# Mutating a nanobody against the helical surface of a TSR2 homolog

The nanobody covered a mostly helical surface of the pre-rRNA-processing protein TSR2 homolog from Rhabditina, where aromatic and aliphatic side chains lay alongside glutamates and other polar residues. All structures and effects on binding described here were computational predictions, not measurements.

Target sequence: MAEEASKEWKEIVDRVICAWSGYQLGIDFSSGGPDTLAKDEWFKEVVAEYILTTRGLKADDLEEWLNNVLYTEFNLILEDESVYPTSAFLLEALGYFKHNDRVRLDQMLNSLPSSETVREVNRKSRPECSDEEEDMEMDDISENSENEPADVSELPCHDS

Starting nanobody: EVQLVESGGGLVQPGRSLTLSCAASGFTVSINIMGWYRQAPGKQRELVALIFLRSIDYADSVKGRFTISRDNAKNSIYLQMNSLRPEDTALYYCAKIRNYKNAWDPDNYAYWGQGTQVTVSS

Here is the predicted structure of the unmutated complex.
């Protein structure tokens, strides 16, 4: 049946959502409340289902729907103008997926930033990120500068 | 083609209960914004309840008395109305709604059914 194809589509959607820095920043700030991580997993599922099952879906329609979900479930309004490009990306990927155009689909997915890049971009998005620190130093003797990379299987998104 | 068919209205005494039904076709209820609205004679159509995915909202005037629900297998939504009052008398409409933030504005664009009359009278 089409269950294997639906699972594969869900994996494509997961990859795109994990590369969506504005959304991931909202998840990092727990915009959905105490259940934000569970809502994140649910969000990936419902986005994949909506796109796959809605006939004639255009980028404007998907953008509007995504904004409704972000607002109602995450209390999140993205003002970085990223919802439309993400919507357009997802619909183009759907087109290649449905026509078995693996070359173009892989090119699209490979163009997406890694989870590590998204986390780095979001870390730098905080206001007042400046090198003007009151103490400075030029010494790098702080051994607590690395949080050990935890088992990446715990993150909602990670580089594969 | 989007179609919405309401049923379940009637004449009831104050304090009693009614369940309204809305059968939808042409789209999937479970992943769209659905709502119940009502219009009393001489008044504007007003929002009663919204359901979108796992989110549910009610107008303050019905909170605690009315419950919206969804049956995905029947592609339908329902409105359970308990403790009915004369001021709940209205034509009740099922709607598919485009924008959740603006659903409280009666001018929000939606697909509408023809409505089902609820009359609460002694």
């Amino acid at each position: 049946m089409a269950e294997e194809a639906s699972k594969e589509w869900k994996e494509i959607v997961d990859r795109v959502i994990c590369a969506w820095s504005g959304y991931q920043l909202g998840i990092d700030f727990s915009s959905g409340g105490p259940d934000t991580l569970a809502k994140d997993e649910w969000f990936k599922e419902v986005v994949a289902e909506y796109i796959l099952t809605t006939r004639g879906l255009k980028a404007d329609d998907l953008e509007e729907w995504l904004n409704n979900v972000l607002y109602t479930e995450f209390n999140l309004i993205l003002e970085d103008e990223s919802v439309y490009p993400t919507s357009a990306f997802l619909l183009e990927a759907l087109g290649y997926f449905k026509h078995n155009d693996r070359v173009r689909l892989d090119q699209m997915l490979n163009s997406l930033p890694s989870s590590e890049t998204v986390r780095e971009v979001n870390r730098k998005s905080r206001p007042e990120c400046s090198d003007e620190e009151e103490d400075m130093e030029m010494d790098d003797i702080s051994e607590n500068s690395e949080n050990e990379p935890a088992d990446v299987s715990e993150l909602p998104c990670h580089d594969s | 083609e989007v179609q919405l068919v309401e049923s379940g209205g009637g004449l009831v005494q104050p304090g009693r209960s009614l369940t309204l039904s809305c059968a939808a076709s042409g789209f999937t209820v479970s992943i769209n914004i659905m709502g119940w609205y009502r219009q009393a004679p001489g008044k504007q159509r007003e929002l009663v309840a919204l359901i979108f995915l796992r989110s549910i909202d009610y107008a303050d005037s019905v909170k605690g008395r009315f419950t919206i629900s969804r049956d995905n297998a029947k592609n339908s939504i329902y409105l359970q109305m308990n403790s009915l009052r004369p001021e709940d008398t209205a034509l009740y409409y099922c709607a598919k709604i485009r924008n959740y933030k603006n659903a409280w504005d009666p001018d929000n664009y939606a697909y509408w059914g023809q409505g089902t009359q609820v009359t609460v009278s002694s």

Residues were numbered sequentially along each chain, without an antibody numbering scheme. In the starting model, the nanobody's CDR2 placed F52 and L53 against a hydrophobic patch formed by target W42, V46, W65 and V69. CDR1 reached target Y50, while CDR3 lay along target E64, N68, Y71 and T72. Each design was built on the template, meaning the best design up to that point.

## 1. Y100L

Y100L, in CDR3, sharply reduced predicted binding. The tyrosine had rested against target Y71 and T72, with a backbone hydrogen bond to N68. With leucine, the complex could not be modelled reliably, leaving the cause unclear.

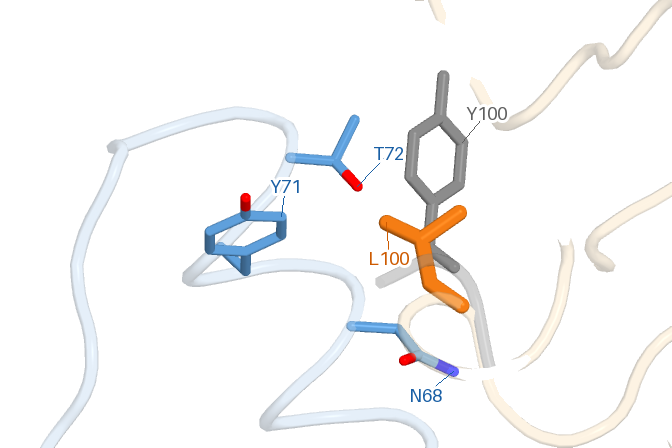
Y100L with target N68, Y71 and T72, showing the old side chain in gray, the new one in orange and target residues in blue. Each close-up shows one of several predicted models, with close polar atoms joined by dashes; some don't hold up in repeat predictions, and the text doesn't count them.

## 2. I33K and N99K

The design carrying I33K and N99K underperformed the template in silico. In CDR1, K33 replaced packing against target N68 with a hydrogen bond, while position 99 still only grazed the target. Nanobody Y100 shifted its contacts away from target T72, and nanobody R98 lost its salt bridge to target E64. These losses may have outweighed the new contacts.

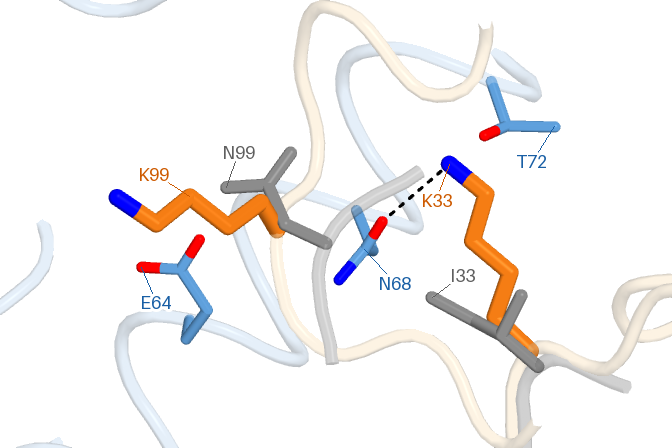
I33K and N99K with target E64, N68 and T72.

## 3. Y100R

Y100R was predicted to be highly damaging. It put a flexible, positively charged side chain in place of the ring that had met target Y71 and T72. No dependable binding mode emerged to show what arginine did there.

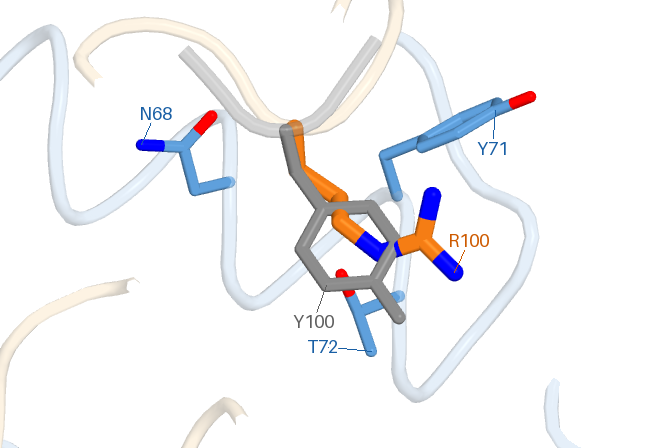
Y100R beside target N68, Y71 and T72.

## 4. Y100H

With Y100H, predicted binding was again greatly reduced. Histidine offered a smaller, more polar ring for target Y71 and T72, but the nanobody's placement became uncertain. Aromatic character alone apparently did not determine what this position accepted.

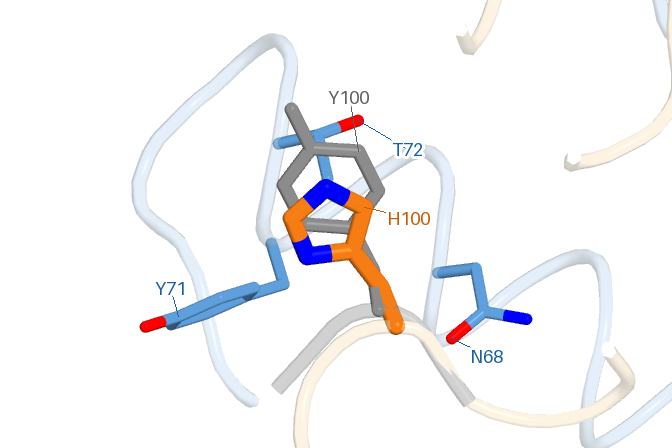
Y100H near target N68, Y71 and T72.

## 5. L53D and R54F

Together, L53D and R54F underperformed by a wide margin in silico, giving no reliable complex. Nanobody L53 had contacted target W42, V46 and V69, and nanobody R54 had formed a salt bridge with target E73. Burying a carboxylate among hydrophobic groups and removing a charge pair could each have been costly.

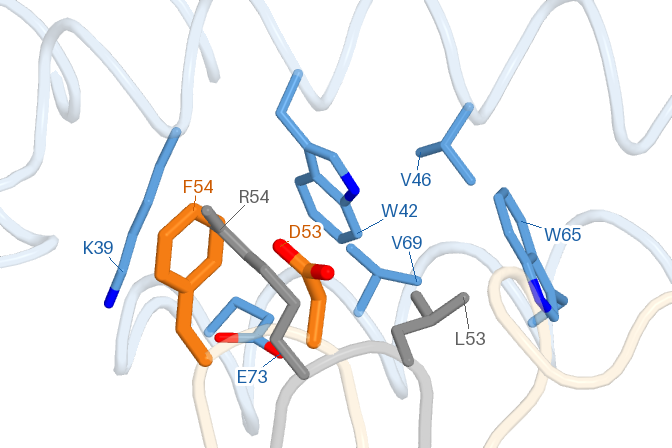
L53D and R54F with target K39, W42, V46, W65, V69 and E73.

## 6. L53Q

L53Q alone strongly reduced predicted binding and left the binding mode unresolved. Glutamine is close to leucine in size, but its amide needs hydrogen bonds. The largely nonpolar side chains of target W42, V46 and V69 probably could not satisfy it.

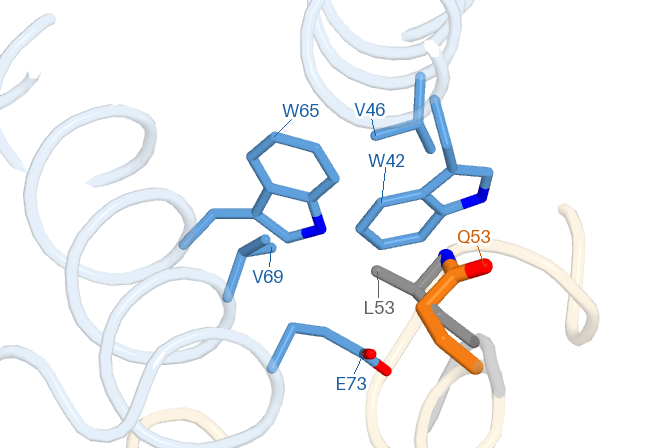
L53Q with target W42, V46, W65, V69 and E73.

## 7. F52W and N99S

Combining F52W with N99S was predicted to be very damaging. Nanobody F52 had nestled among target W65, N68, V69 and T72, whereas nanobody N99 was peripheral. The larger indole may not have fitted, although neither a trustworthy model nor a single mutation was available to confirm this.

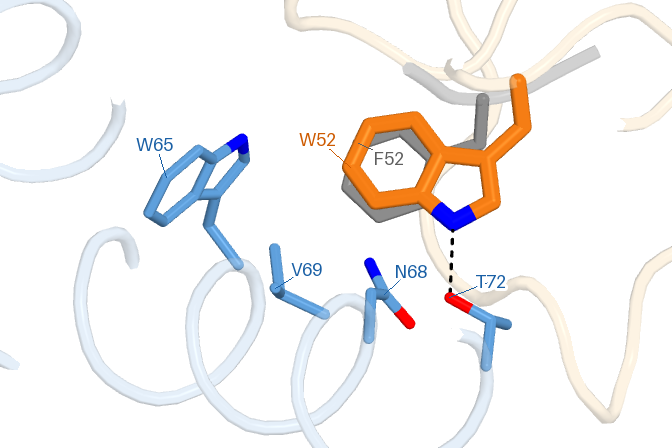
F52W with target W65, N68, V69 and T72.

## 8. Y100A

Y100A improved predicted binding, and this design became the template. Alanine kept the backbone hydrogen bond to target N68 and the contact with Y71, but no longer reached T72. Elsewhere, nanobody R54 gained packing against target E73. The tyrosine ring thus appeared dispensable, though the contacts did not explain why alanine fared so much better than leucine, arginine or histidine.

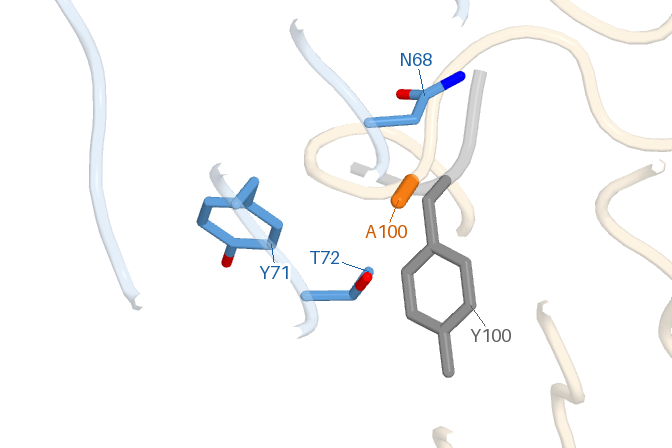
Y100A beside target N68, Y71 and T72.

## 9. I31V and L53F

Adding I31V and L53F reduced predicted binding relative to the Y100A template. Valine preserved the contacts of position 31 with target Y50 and W65. F53 still met target W42 and V46 but exchanged V69 for W65. Nanobody R54 lost its packing on target W42 and E73 and approached target K39, suggesting repulsion between two positive charges.

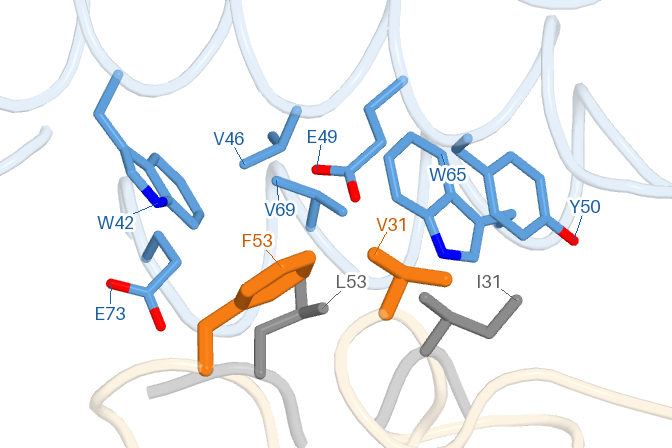
I31V and L53F with target W42, V46, E49, Y50, W65, V69 and E73.

## 10. R54G

The R54G design heavily underperformed in silico and could not be placed on the target with confidence. Glycine removed the side chain that had leaned on target W42 and paired with E73. It may also have made CDR2 more flexible.

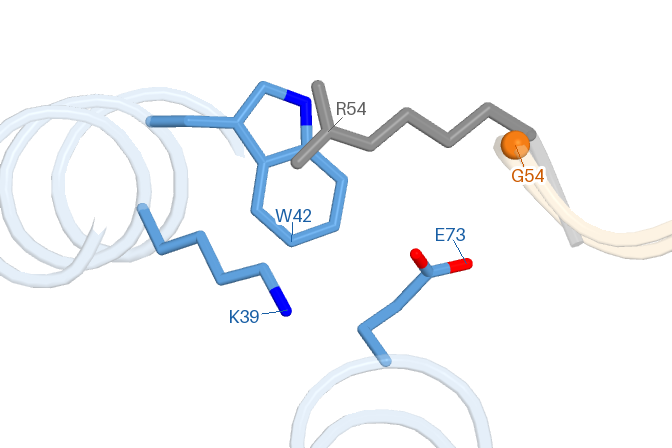
R54G with target K39, W42 and E73.

## 11. R54A and K101M

Predicted binding was much reduced by R54A with K101M. A54 made a backbone hydrogen bond to target E73, but the salt bridge and the contact with target W42 were gone. M101 retained target Y71 and also reached I77. Given the R54G result, losing the arginine seemed the likelier cause.

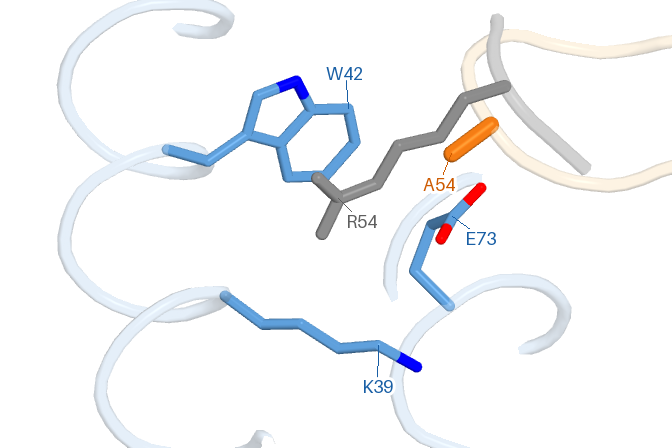
R54A near target K39, W42 and E73.

## 12. L53R

L53R was predicted to be severely damaging, and no convincing complex resulted. Like aspartate and glutamine before it, arginine presumably suited target W42, V46 and V69 poorly, because that patch offered little in return for stripping water from a polar group.

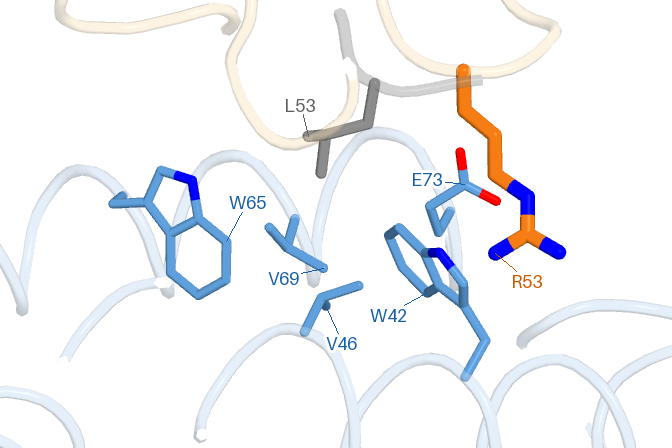
L53R with target W42, V46, W65, V69 and E73.

## 13. F52Q and K101I

Pairing F52Q with K101I greatly reduced predicted binding and made the nanobody's position uncertain. Glutamine removed the ring that had spanned target W65, N68, V69 and T72, while isoleucine replaced the lysine beside target Y71. Loss of the ring was a plausible cause, but the two effects could not be separated.

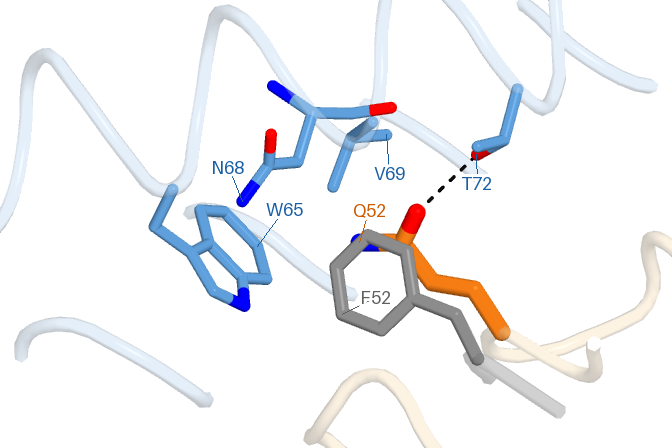
F52Q with target W65, N68, V69 and T72.

## 14. F52R

On its own, F52R substantially underperformed the template in silico. Arginine touched target T72 and hydrogen bonded to its backbone, but gave up W65, N68 and V69. Target E73 also lost its salt bridge with nanobody R54 and its hydrogen bond with nanobody S55. The phenyl ring therefore seemed to support the neighboring polar contacts as well as providing its own packing.

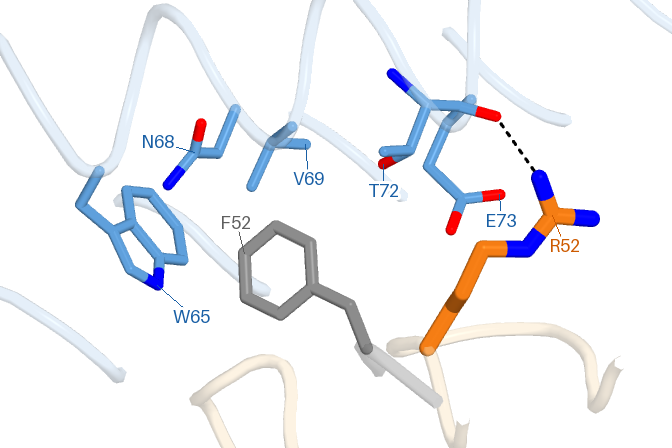
F52R with target W65, N68, V69, T72 and E73.

## 15. L53P and R98K

L53P plus R98K was predicted to be highly damaging, with no reliable interface to inspect. Proline may have distorted CDR2 while covering less of the hydrophobic patch. Lysine kept the positive charge at position 98, but perhaps not the geometry of arginine's salt bridge to target E64.

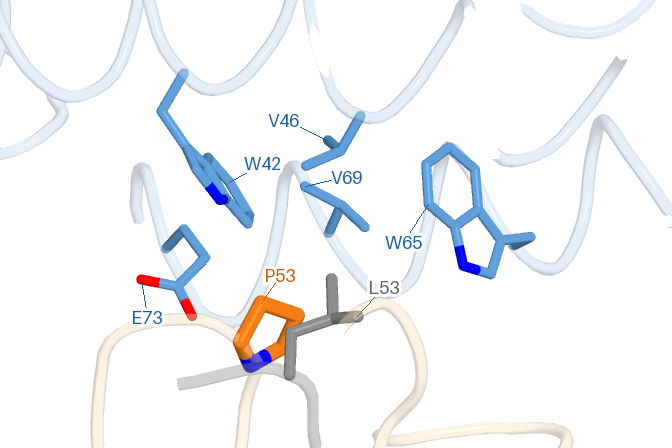
L53P with target W42, V46, W65, V69 and E73.

## 16. F52Y and R98F

With F52Y and R98F, predicted binding was steeply reduced and the binding mode was ill defined. Tyrosine added a hydroxyl to the ring facing target W65 and V69, and phenylalanine removed the charge that had paired with target E64. Either mutation could have been responsible.

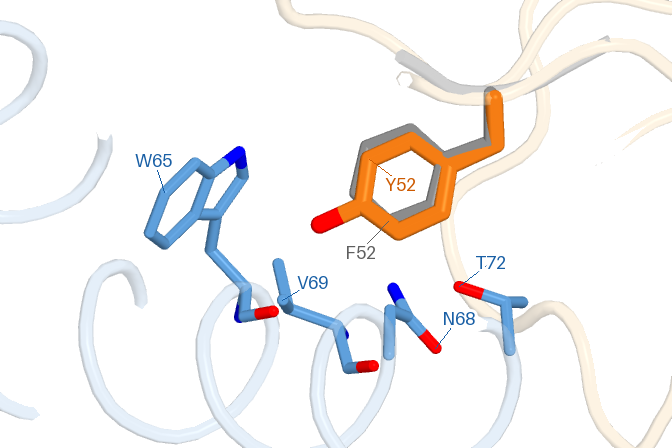
F52Y, laid onto the template's pose, with target W65, N68, V69 and T72.

## 17. I31F

I31F outperformed the template in silico and was carried forward alongside Y100A. Phenylalanine kept the packing against target Y50 and the backbone hydrogen bond to W65, and extended to E49. Nanobody L53 also gained contact with target W65. The larger side chain probably let CDR1 cover more of the helix.

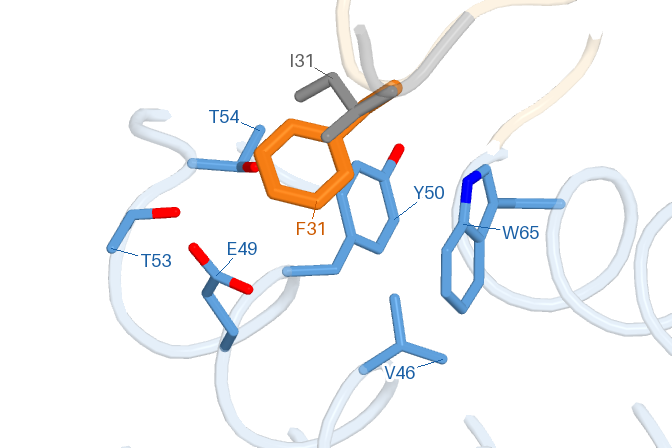
I31F with target V46, E49, Y50, T53, T54 and W65.

## 18. A100Y and K101R

A100Y with K101R was predicted to be advantageous, and both mutations were kept. The restored tyrosine regained target T72, and R101 reached target I77 as well as Y71, although nanobody L53 lost its contact with target W65. Broader CDR3 packing may have helped. Alanine had earlier outperformed tyrosine, which hinted at a role for the arginine, but K101R was never tried alone.

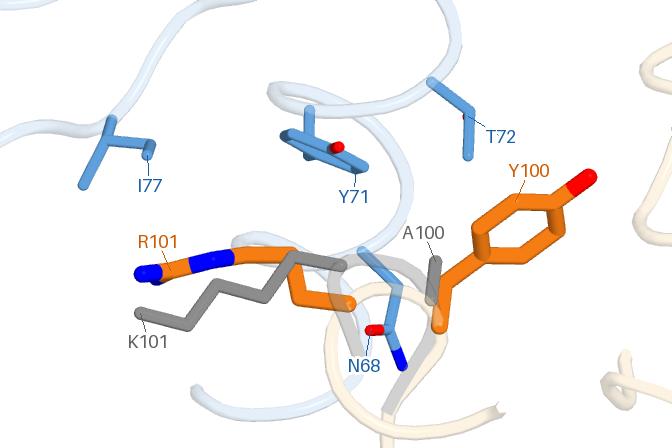
A100Y and K101R with target N68, Y71, T72 and I77.

## The final nanobody

Design 18 was the best overall, with a confidently modelled interface and predicted binding far better than that of the starting nanobody. Because position 100 had returned to tyrosine, it differed from the start only by I31F and K101R.

Final sequence: EVQLVESGGGLVQPGRSLTLSCAASGFTVSFNIMGWYRQAPGKQRELVALIFLRSIDYADSVKGRFTISRDNAKNSIYLQMNSLRPEDTALYYCAKIRNYRNAWDPDNYAYWGQGTQVTVSS

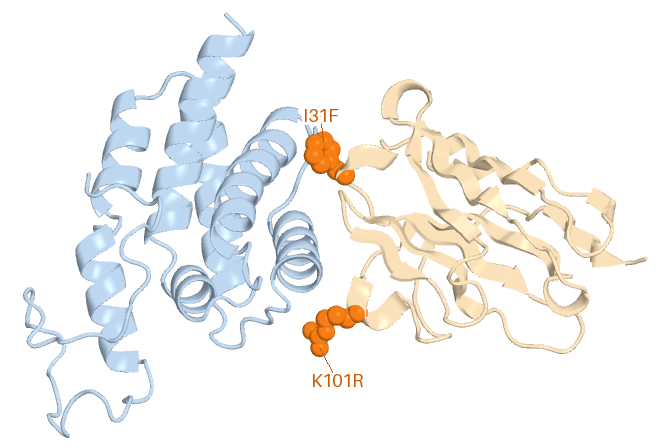
The final complex, with the target in pale blue, the nanobody in pale orange and the side chains changed by I31F and K101R as orange spheres.

## What this target wanted from a binder

The predictions favored a hydrophobic center in CDR2, with F52 against target W65, N68, V69 and T72, and L53 against target W42, V46 and V69. Two arginines flanked it, R54 pairing with target E73 and R98 with target E64. The evidence was firmer for R54, since R98 was only changed alongside other mutations.

Predicted gains came around this center, from phenylalanine at position 31 against target E49 and Y50, and from tyrosine at 100 together with arginine at 101 over target Y71, T72 and I77. Position 100 followed no simple size rule: next to K101, alanine was preferred to tyrosine, while leucine, arginine and histidine were strongly disfavored.

The predictions argued against polar or charged side chains at positions 52 and 53, and against giving up either salt bridge. Designs with bulkier rings at 52 or 53, or lysines at 33 and 99, also underperformed, though each carried two mutations. Overall, the models favored keeping CDR2 intact and extending the packing of CDR1 and CDR3.